# Mutating a minibinder against a DUF1273 protein

A proline stands near the start of a surface helix in the target, a DUF1273 domain-containing protein from Bacillota. From its nonpolar ring, the binding site runs past alanines and a histidine to a region rich in glutamates. The starting design is a minibinder of 63 residues that lays its second and third helices against this surface.

Target sequence: MGGKSCFFIGHREASEEIYPALHAAVEQHIVEYGVTEFVVGHYGGFDRLAASAVKEAKRFYPEVKLTLLLPYHPAERPIPTPDGFDSTFYPPGLESVPRKLAIVRANRYVVDHVDYLIAYAWHPASNARALVEYARSQKQKVPIFITMLKSSNQERDFL

Starting binder: MSERELEELLGVLKSDIDGFAAKLKAEGLSEREIRRRVARKFRKKVKEPIAAALFWLYVREIR

Predicted complex (target, then binder):
């Protein structure tokens, strides 16, 4: 198999309008790019929608796994793996990081270790956009392919 | 895109997909490889997000 991995980064306030694009991107990554593992956070609207898209796809693609990214040590907040997730992941080295920075560091760690990134980061001053720019700055060290999602409004602009 | 225009596009696209997939099946390619090649050939023809989502659901049905 030699499967590939993919991470999600997007705006906390993402609405259902992005779901068709997200669904299509997930499918493309599975079918065309051979992704077998998706990693997602759980603190925003985009993360919720991304998890939903992967859970739906897993019904047809049993080799696909969904991993929840934890920015805190499981012993600090021991919770069971949520329904629909196959595992959780706590990046190494976060023990010495101040808690207010833990989410940023966890996200950067995953960006440095996945093959693909699906992003919805249209707002230039957003935390989501900053993480995409971080991923772009790391390309020469760690190859990563970035798919930027567009809303229906942005798609209209390209017609 | 209106619902009518979407249905017309997908109808034409499904016919072309079926023909291409049948050719690859006759060549002995696996379902997974057929889906991958169909995706490469046709995905750019569906740029609207809803059309793209429906396209991928159709690709799932390729046997």
């Amino acid at each position: 198999m030699g499967g590939k991995s993919c991470f999600f980064i997007g705006h906390r306030e993402a609405s259902e309008e992005i779901y068709p694009a997200l669904h299509a991107a997930v499918e493309q990554h599975i079918v065309e790019y051979g992704v077998t593992e998706f990693v997602v956070g759980h603190y925003g609207g985009f993360d919720r929608l991304a998890a939903s898209a992967v859970k739906e796809a897993k019904r047809f693609y049993p080799e696909v796994k969904l991993t929840l990214l934890l920015p805190y040590h499981p012993a600090e907040r021991p919770i069971p793996t949520p329904d629909g997730f196959d595992s959780t992941f706590y990046p190494p080295g976060l023990e010495s990081v101040p808690r207010k920075l833990a989410i940023v560091r966890a996200n950067r760690y995953v960006v440095d270790h996945v093959d693909y990134l699906i992003a919805y980061a249209w707002h230039p001053a957003s935390n989501a956009r900053a993480l995409v720019e971080y991923a772009r700055s790391q390309k020469q060290k760690v190859p990563i392919f970035i798919t930027m999602l567009k809303s229906s409004n942005q798609e209209r602009d390209f017609l | 895109m209106s619902e009518r225009e979407l249905e017309e596009l997908l109808g034409v696209l499904k016919s072309d997909i079926d023909g291409f997939a049948a050719k690859l099946k006759a060549e002995g390619l696996s379902e997974r490889e057929i889906r991958r090649r169909v995706a490469r050939k046709f995905r750019k023809k569906v740029k609207e997000p809803i059309a793209a989502a429906l396209f991928w659901l159709y690709v799932r049905e390729i046997r």

Each candidate is made from the best design so far, called the reference, and is compared with it. However plausible they look, all the structures and binding effects here are computed predictions, not measurements.

## Glu8 to Tyr and Glu48 to Asp

Swap in Tyr for Glu8 and Asp for Glu48, and the binder ends up with weaker predicted binding. Neither glutamate, one in the first helix and one in a loop, has a lasting contact with the target, yet the candidate cannot be placed reliably. The contacts do not explain this loss, and the starting design remains the reference.

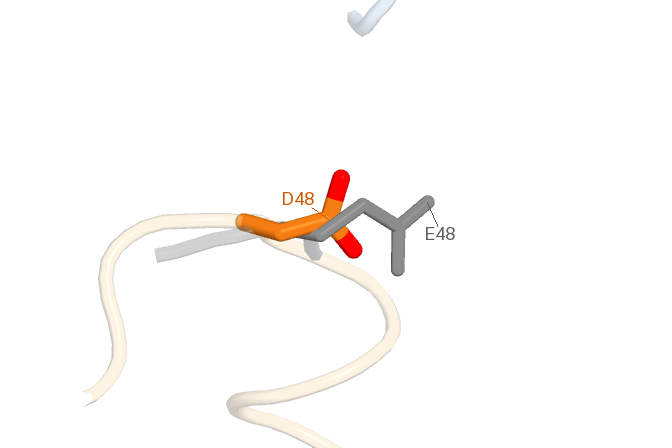
Glu48 to Asp, with the old side chain gray and the new one orange; target residues, blue in close-ups, are too distant to appear here. Throughout, dashed lines are the polar contacts of just the one model drawn; the text follows the consensus of the predictions, so the two can differ.

## Trp56 to Phe

From what the model says, Trp56 to Phe likely enhances binding greatly. The tryptophan, in the binder's third helix, lies against target Ala24, Glu27, Gln28 and Val31, and phenylalanine keeps all of these but Val31. Elsewhere, binder Arg36 meets target Glu32, while binder Arg43 loses its packing and salt bridge there and Arg60 stops packing against target Glu27.

The smaller aromatic ring may let the helices settle together more comfortably. This candidate becomes the reference.

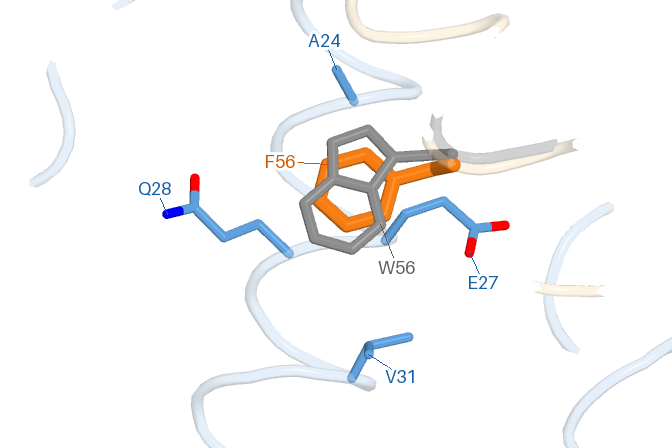
Trp56 to Phe, beside target Ala24, Glu27, Gln28 and Val31.

## Pro49 to Ser

Judged against the reference, Pro49 to Ser confers sharply diminished predicted binding. At the start of the binder's third helix, Pro49 rests on target Pro20, Ala21 and Ser152; with serine, no dependable bound arrangement emerges. Proline offers both a nonpolar ring and a restrained backbone, and a small polar residue probably replaces neither. Pro49 stays.

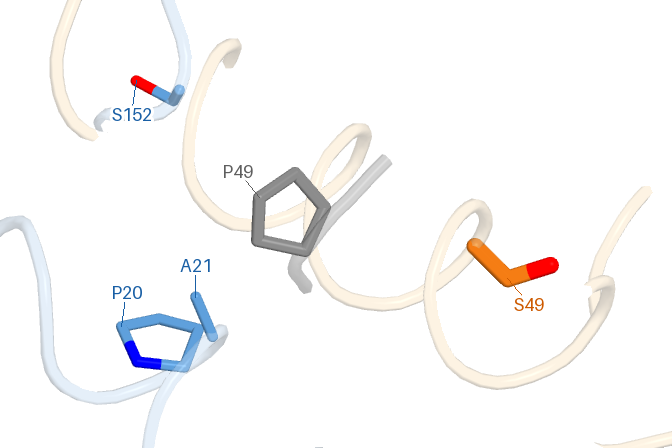
Pro49 to Ser, overlaid on the reference pose near target Pro20, Ala21 and Ser152.

## Arg36 to Lys, Arg40 to Pro and Ala53 to Leu

My guess, following the prediction, is that Arg36 to Lys, Arg40 to Pro and Ala53 to Leu together weaken binding severely. In the reference, both arginines lean on target Glu32, and Ala53 touches target Pro20 and His23. The candidate has no trustworthy pose and is dropped.

Proline inside the second helix is a natural suspect, since it cannot donate the backbone hydrogen bond that a helix relies on, but its effect is not isolated.

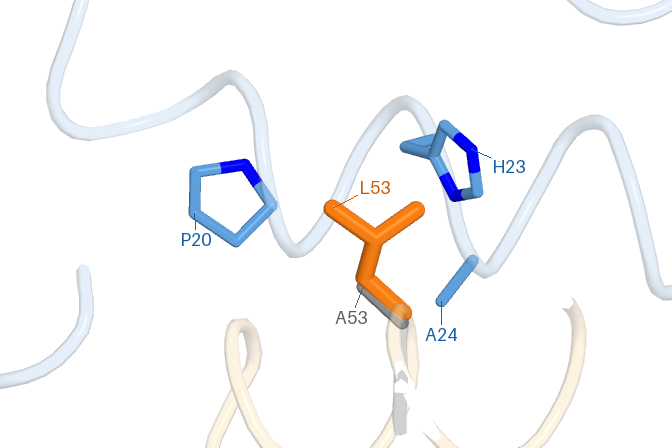
Ala53 to Leu, overlaid on the reference pose near target Pro20, His23 and Ala24.

## Ile50 to Val and Tyr58 to Leu

The predicted binding outcome for Ile50 to Val with Tyr58 to Leu, compared with the reference, is a gain. Both lie in the third helix. Valine, one carbon smaller than isoleucine, preserves the nonpolar contact with target Pro20, while position 58 has no steady partner before or after. Binder Leu57 draws back from target His23.

Either mutation could be responsible, and the contacts offer no clear reason. Both pass into the new reference.

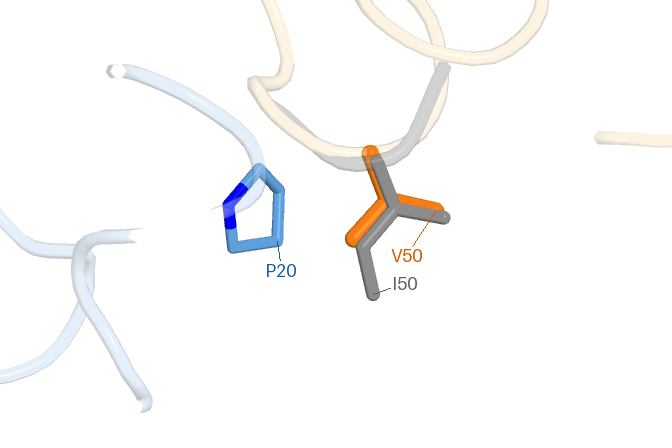
Ile50 to Val, beside target Pro20.

## Arg40 to Ala and Ala53 to Tyr

Swap in Ala for Arg40 and Tyr for Ala53, and the candidate is predicted to bind much like the reference. Arg40 only grazes target Glu32, whereas alanine sits against it. Tyr53 meets the same target residues as the alanine it replaces, Pro20 and His23. There seems to be room for a large ring here, but the pair is not adopted.

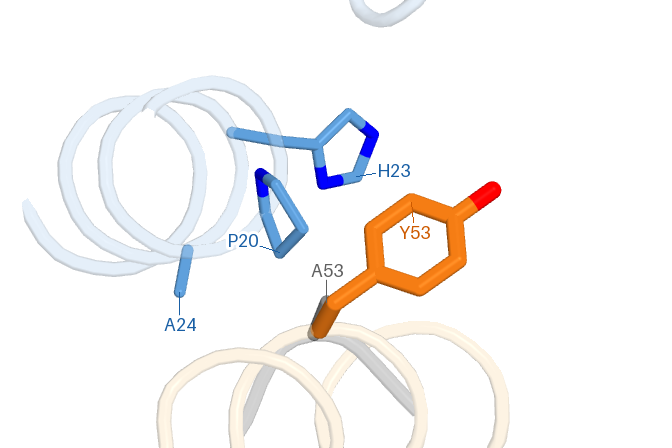
Ala53 to Tyr, beside target Pro20, His23 and Ala24.

## Ala52 to Arg

According to the model, Ala52 to Arg likely diminishes binding a great deal. The alanine, in the third helix, just brushes target Ala24. Arginine forms a hydrogen bond to target Gln28, while binder Arg43 leaves Gln28 for a salt bridge with target Glu32, which binder Arg40 also contacts.

New polar contacts need not add up to a better interface. The long side chain may crowd a place where the helices approach closely, and the reference keeps its alanine.

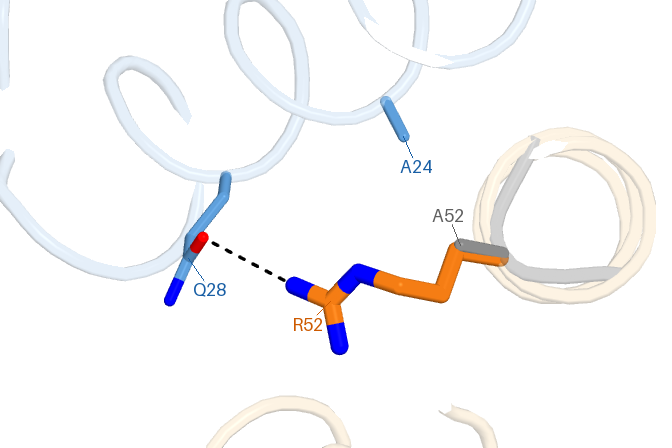
Ala52 to Arg, beside target Ala24 and Gln28.

## Arg40 to Ala, Lys45 to Arg and Ala53 to Tyr

Set against the reference, Arg40 to Ala, Lys45 to Arg and Ala53 to Tyr confer no real change in predicted binding. Ala40 again meets target Glu32, and Tyr53 lies on target Pro20 and His23. Position 45, in the second helix, keeps its positive charge and has no steady target contact with either side chain, which may be why it adds nothing. The reference stands.

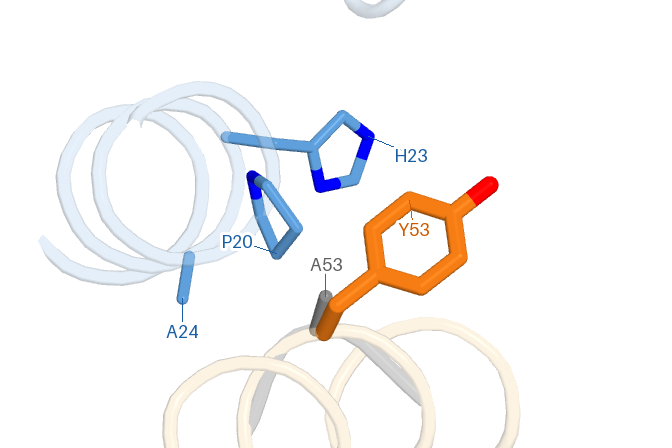
Ala53 to Tyr, with target Pro20, His23 and Ala24 around it.

## Pro49 to Thr, Phe56 to Ala and Arg60 to Glu

My expectation from the model is that Pro49 to Thr, Phe56 to Ala and Arg60 to Glu weaken binding drastically. In the reference, Pro49 covers target Pro20 and Ala21, and Phe56 covers target Ala24, Glu27 and Gln28. Binder Arg60 forms salt bridges with target Glu27 and Glu56 and lies along target Phe60 and Tyr61.

The candidate cannot be positioned with confidence and is discarded. Lost ring packing and an acid facing other acids could both hurt, though their shares cannot be separated.

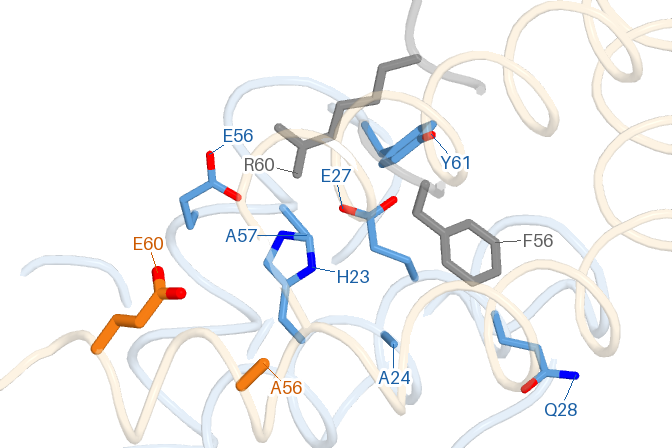
Arg60 to Glu and Phe56 to Ala, overlaid on the reference pose among target residues including Ala24, Glu27, Gln28, Glu56 and Tyr61.

## Pro49 to Ser and Ala52 to Arg

The computed binding outcome for Pro49 to Ser with Ala52 to Arg, relative to the reference, is a heavy loss. The original residues sit by target Pro20, Ala21 and, more loosely, Ala24, but where their replacements sit is uncertain. Each mutation has already fared badly alone, and neither appears to compensate for the other. Neither is kept.

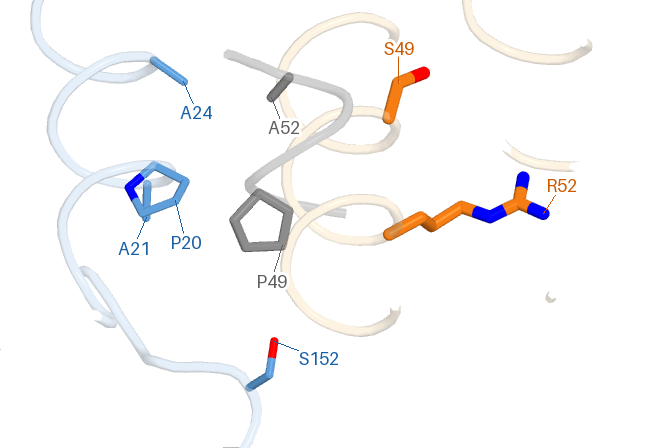
Pro49 to Ser and Ala52 to Arg, overlaid on the reference pose near target Pro20, Ala21, Ala24 and Ser152.

## Val50 to Ile and Ala52 to Arg

Swap in Ile for Val50 and Arg for Ala52, and the design ends up a far weaker binder in the model. Isoleucine touches target Pro20 as valine does. Arg52 again hydrogen bonds to target Gln28, and binder Arg43 again moves from there to target Glu32. The resemblance to Ala52 to Arg alone points to the arginine as the main cause. The reference is unchanged.

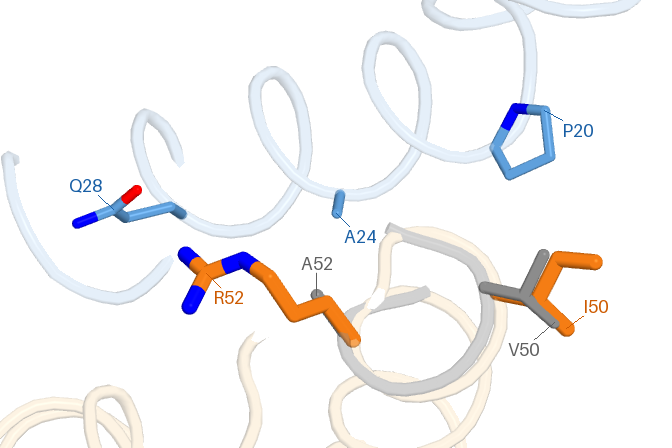
Val50 to Ile and Ala52 to Arg, beside target Pro20, Ala24 and Gln28.

## Arg37 to Ala and Pro49 to Ser

Going by the model, Arg37 to Ala with Pro49 to Ser likely diminishes binding steeply. Arg37, in the second helix, has no regular partner on the target, whereas Pro49 rests on target Pro20 and Ala21. No convincing complex emerges, just as with the serine alone, so losing the proline is probably explanation enough. The pair is set aside.

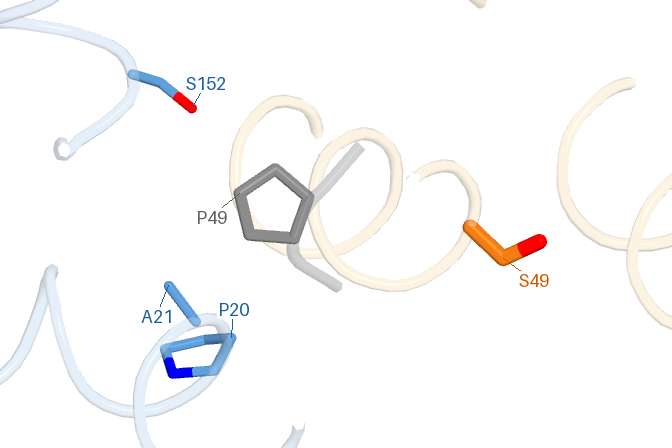
Pro49 to Ser, superimposed on the reference pose with target Pro20, Ala21 and Ser152.

## Pro49 to Ser, alongside Val50 and Leu58

Judged against the reference, which now carries Val50 and Leu58, Pro49 to Ser alone again confers much poorer predicted binding. The ring that lay on target Pro20 and Ala21 is gone, and the binder's placement is again unsure. The preference for proline thus holds with either isoleucine or valine next door, and Pro49 remains.

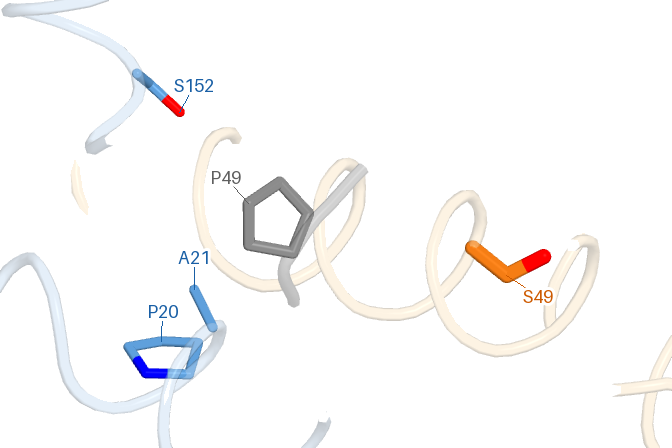
Pro49 to Ser, laid onto the reference pose beside target Pro20, Ala21 and Ser152.

## Val50 to Glu, Ala53 to Tyr and Ile62 to Leu

My reading of the prediction is that Val50 to Glu, Ala53 to Tyr and Ile62 to Leu weaken binding. Glu50 scarcely reaches target Pro20, against which valine fits. Tyr53 keeps the contacts with target Pro20 and His23, binder Arg40 settles on target Glu32, and position 62, in the binder's tail, stays clear of the interface.

A charged group is a poor partner for a proline ring, so Glu50 is the likeliest cause, though it is not tested alone. None of these mutations is retained.

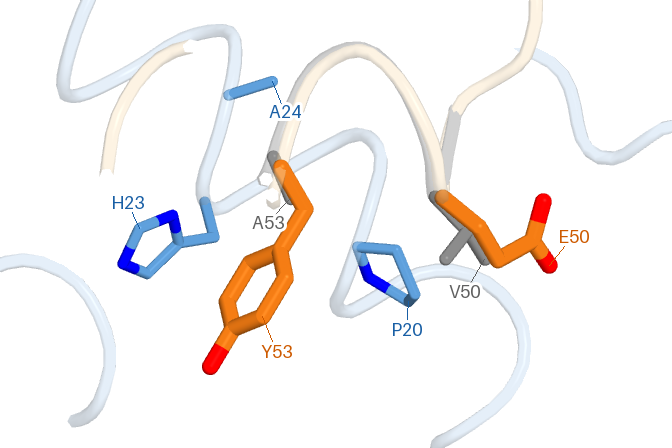
Ala53 to Tyr and Val50 to Glu, beside target Pro20, His23 and Ala24.

## Arg40 to Ala

The modelled binding outcome for Arg40 to Ala, with the reference as the point of comparison, is a wash. Alanine rests against target Glu32, which the arginine only skims. An arginine near a glutamate can look important, but this one's charge appears dispensable. The reference does not change.

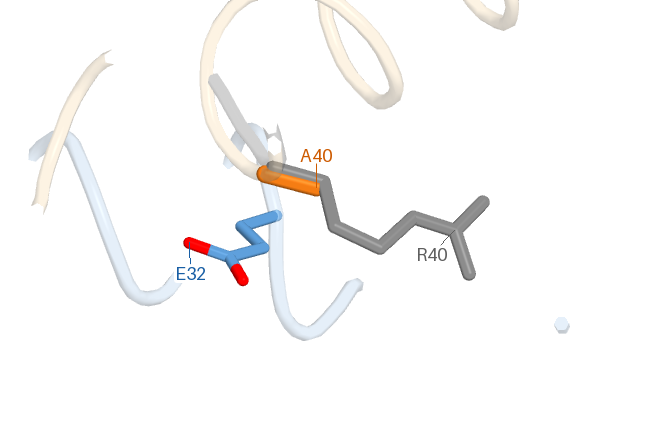
Arg40 to Ala, beside target Glu32.

## Leu10 to Tyr, Arg43 to Thr and Val50 to Glu

Swap in Tyr for Leu10, Thr for Arg43 and Glu for Val50, and predicted binding ends up much weaker. Position 10, in the first helix, has no steady target contact either way. Arg43 lies against target Gln28, but the shorter threonine hardly reaches Gln28 or Glu32, and Glu50 again only skims target Pro20.

Loosening both interface helices could explain the size of the loss, although an effect of Tyr10 on the fold is also possible. The candidate is dropped.

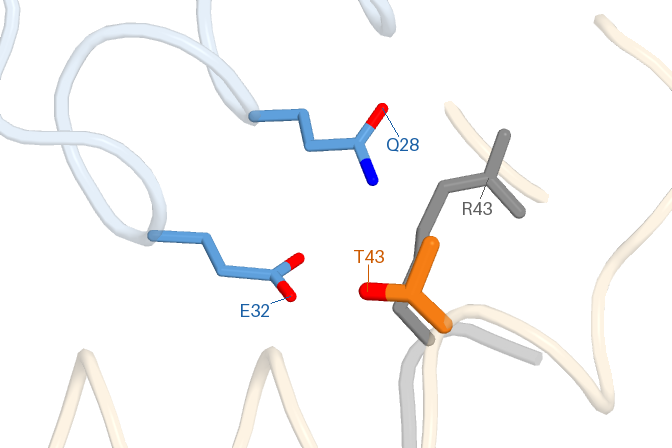
Arg43 to Thr, beside target Gln28 and Glu32.

## Arg40 to Ala, Ala53 to Tyr and Leu57 to Phe

From what the model says, combining Arg40 to Ala, Ala53 to Tyr and Leu57 to Phe likely enhances binding. Leu57, in the third helix, has only a glancing contact with target His23, whereas phenylalanine lies against it. Ala40 meets target Glu32 and Tyr53 covers target Pro20 and His23, while binder Pro49 gives up Pro20 but keeps target Ala21.

The first two mutations together made no appreciable difference earlier, so the gain traces to Phe57, at least in their company. Its ring, a helical turn from Tyr53, probably helps enclose the histidine. All three enter the new reference.

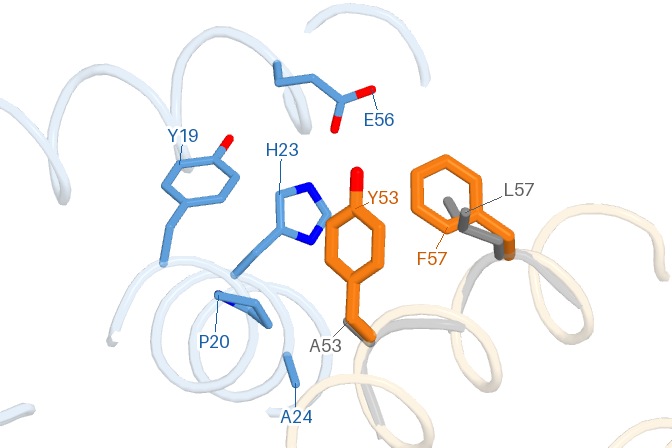
Ala53 to Tyr and Leu57 to Phe, beside target Tyr19, Pro20, His23, Ala24 and Glu56.

## Val50 to Gly

Compared with this reference, Val50 to Gly confers greatly diminished binding in the model. Lacking a side chain, glycine keeps only a faint contact with target Pro20. Farther along the helix, binder Phe57 leaves target His23, and binder Arg60 trades its salt bridge with target Glu56 for a hydrogen bond to His23. Lost packing and a more flexible helix may both contribute. Val50 stays.

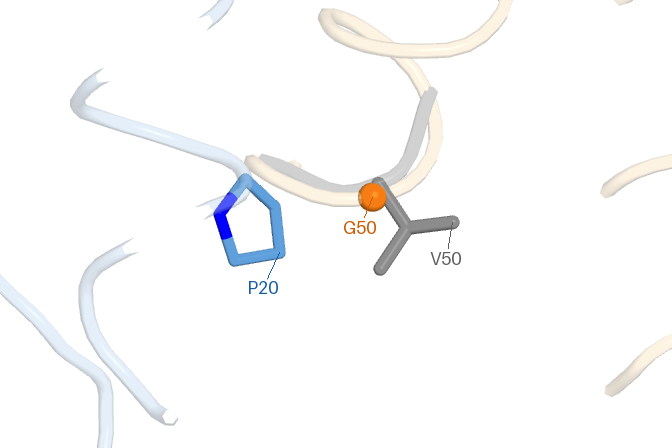
Val50 to Gly, beside target Pro20.

## Lys14 to Leu

My guess, based on the computation, is that Lys14 to Leu weakens binding severely. Neither residue at this first-helix position has a steady target contact. Even so, binder Arg35 parts from target Phe60, binder Phe57 from target His23, and binder Arg60 from target Glu56. The mutation might alter how the binder's helices fit together, but its own contacts do not explain the result. It is not kept.

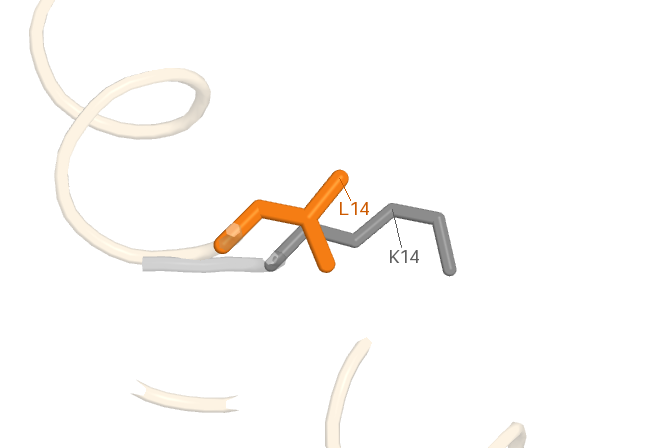
Lys14 to Leu, with no target residue near enough to be drawn.

## The resulting design

The best design overall is the candidate that adds Arg40 to Ala, Ala53 to Tyr and Leu57 to Phe to the earlier Trp56 to Phe, Ile50 to Val and Tyr58 to Leu. It is predicted to bind far better than the starting design, and its interface is modelled with confidence.

Final binder: MSERELEELLGVLKSDIDGFAAKLKAEGLSEREIRRRVAAKFRKKVKEPVAAYLFFFLVREIR

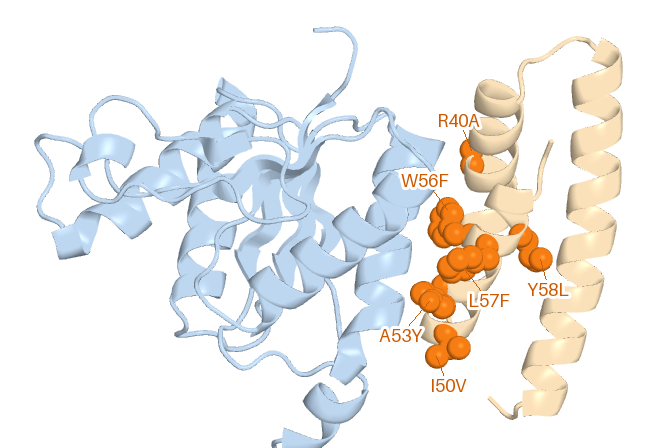
The whole final complex, with the target pale blue, the binder pale orange and the side chains that differ from the start as orange spheres.

## What this target wants from a binder

The predictions favor a third helix with a largely nonpolar face. At its start, they favor Pro49 against target Ala21 and a branched nonpolar residue, here Val50, against target Pro20. Position 52 does better small, as alanine. Farther along, phenylalanine is preferred to tryptophan at position 56, over target Ala24, Glu27 and Gln28, and to leucine at position 57, against target His23. Position 53 accepts alanine or tyrosine, though the benefit of Phe57 is seen only with Tyr53 and Ala40 present.

Around this face, the favored design uses arginines. Binder Arg60 pairs with target Glu27 and Glu56, while Arg35, Arg36 and Arg43 of the second helix rest on target Phe60, Glu32 and Gln28, respectively. None of these is tested alone, so their individual worth is less certain. Position 40 manages equally well with alanine.

The predictions argue against serine at position 49, glycine at 50, arginine at 52 and, away from the interface, leucine at 14. On the weaker evidence of combined mutations, they also discourage glutamate at 50 or 60, a short side chain at 43 or 56, and proline within the second helix.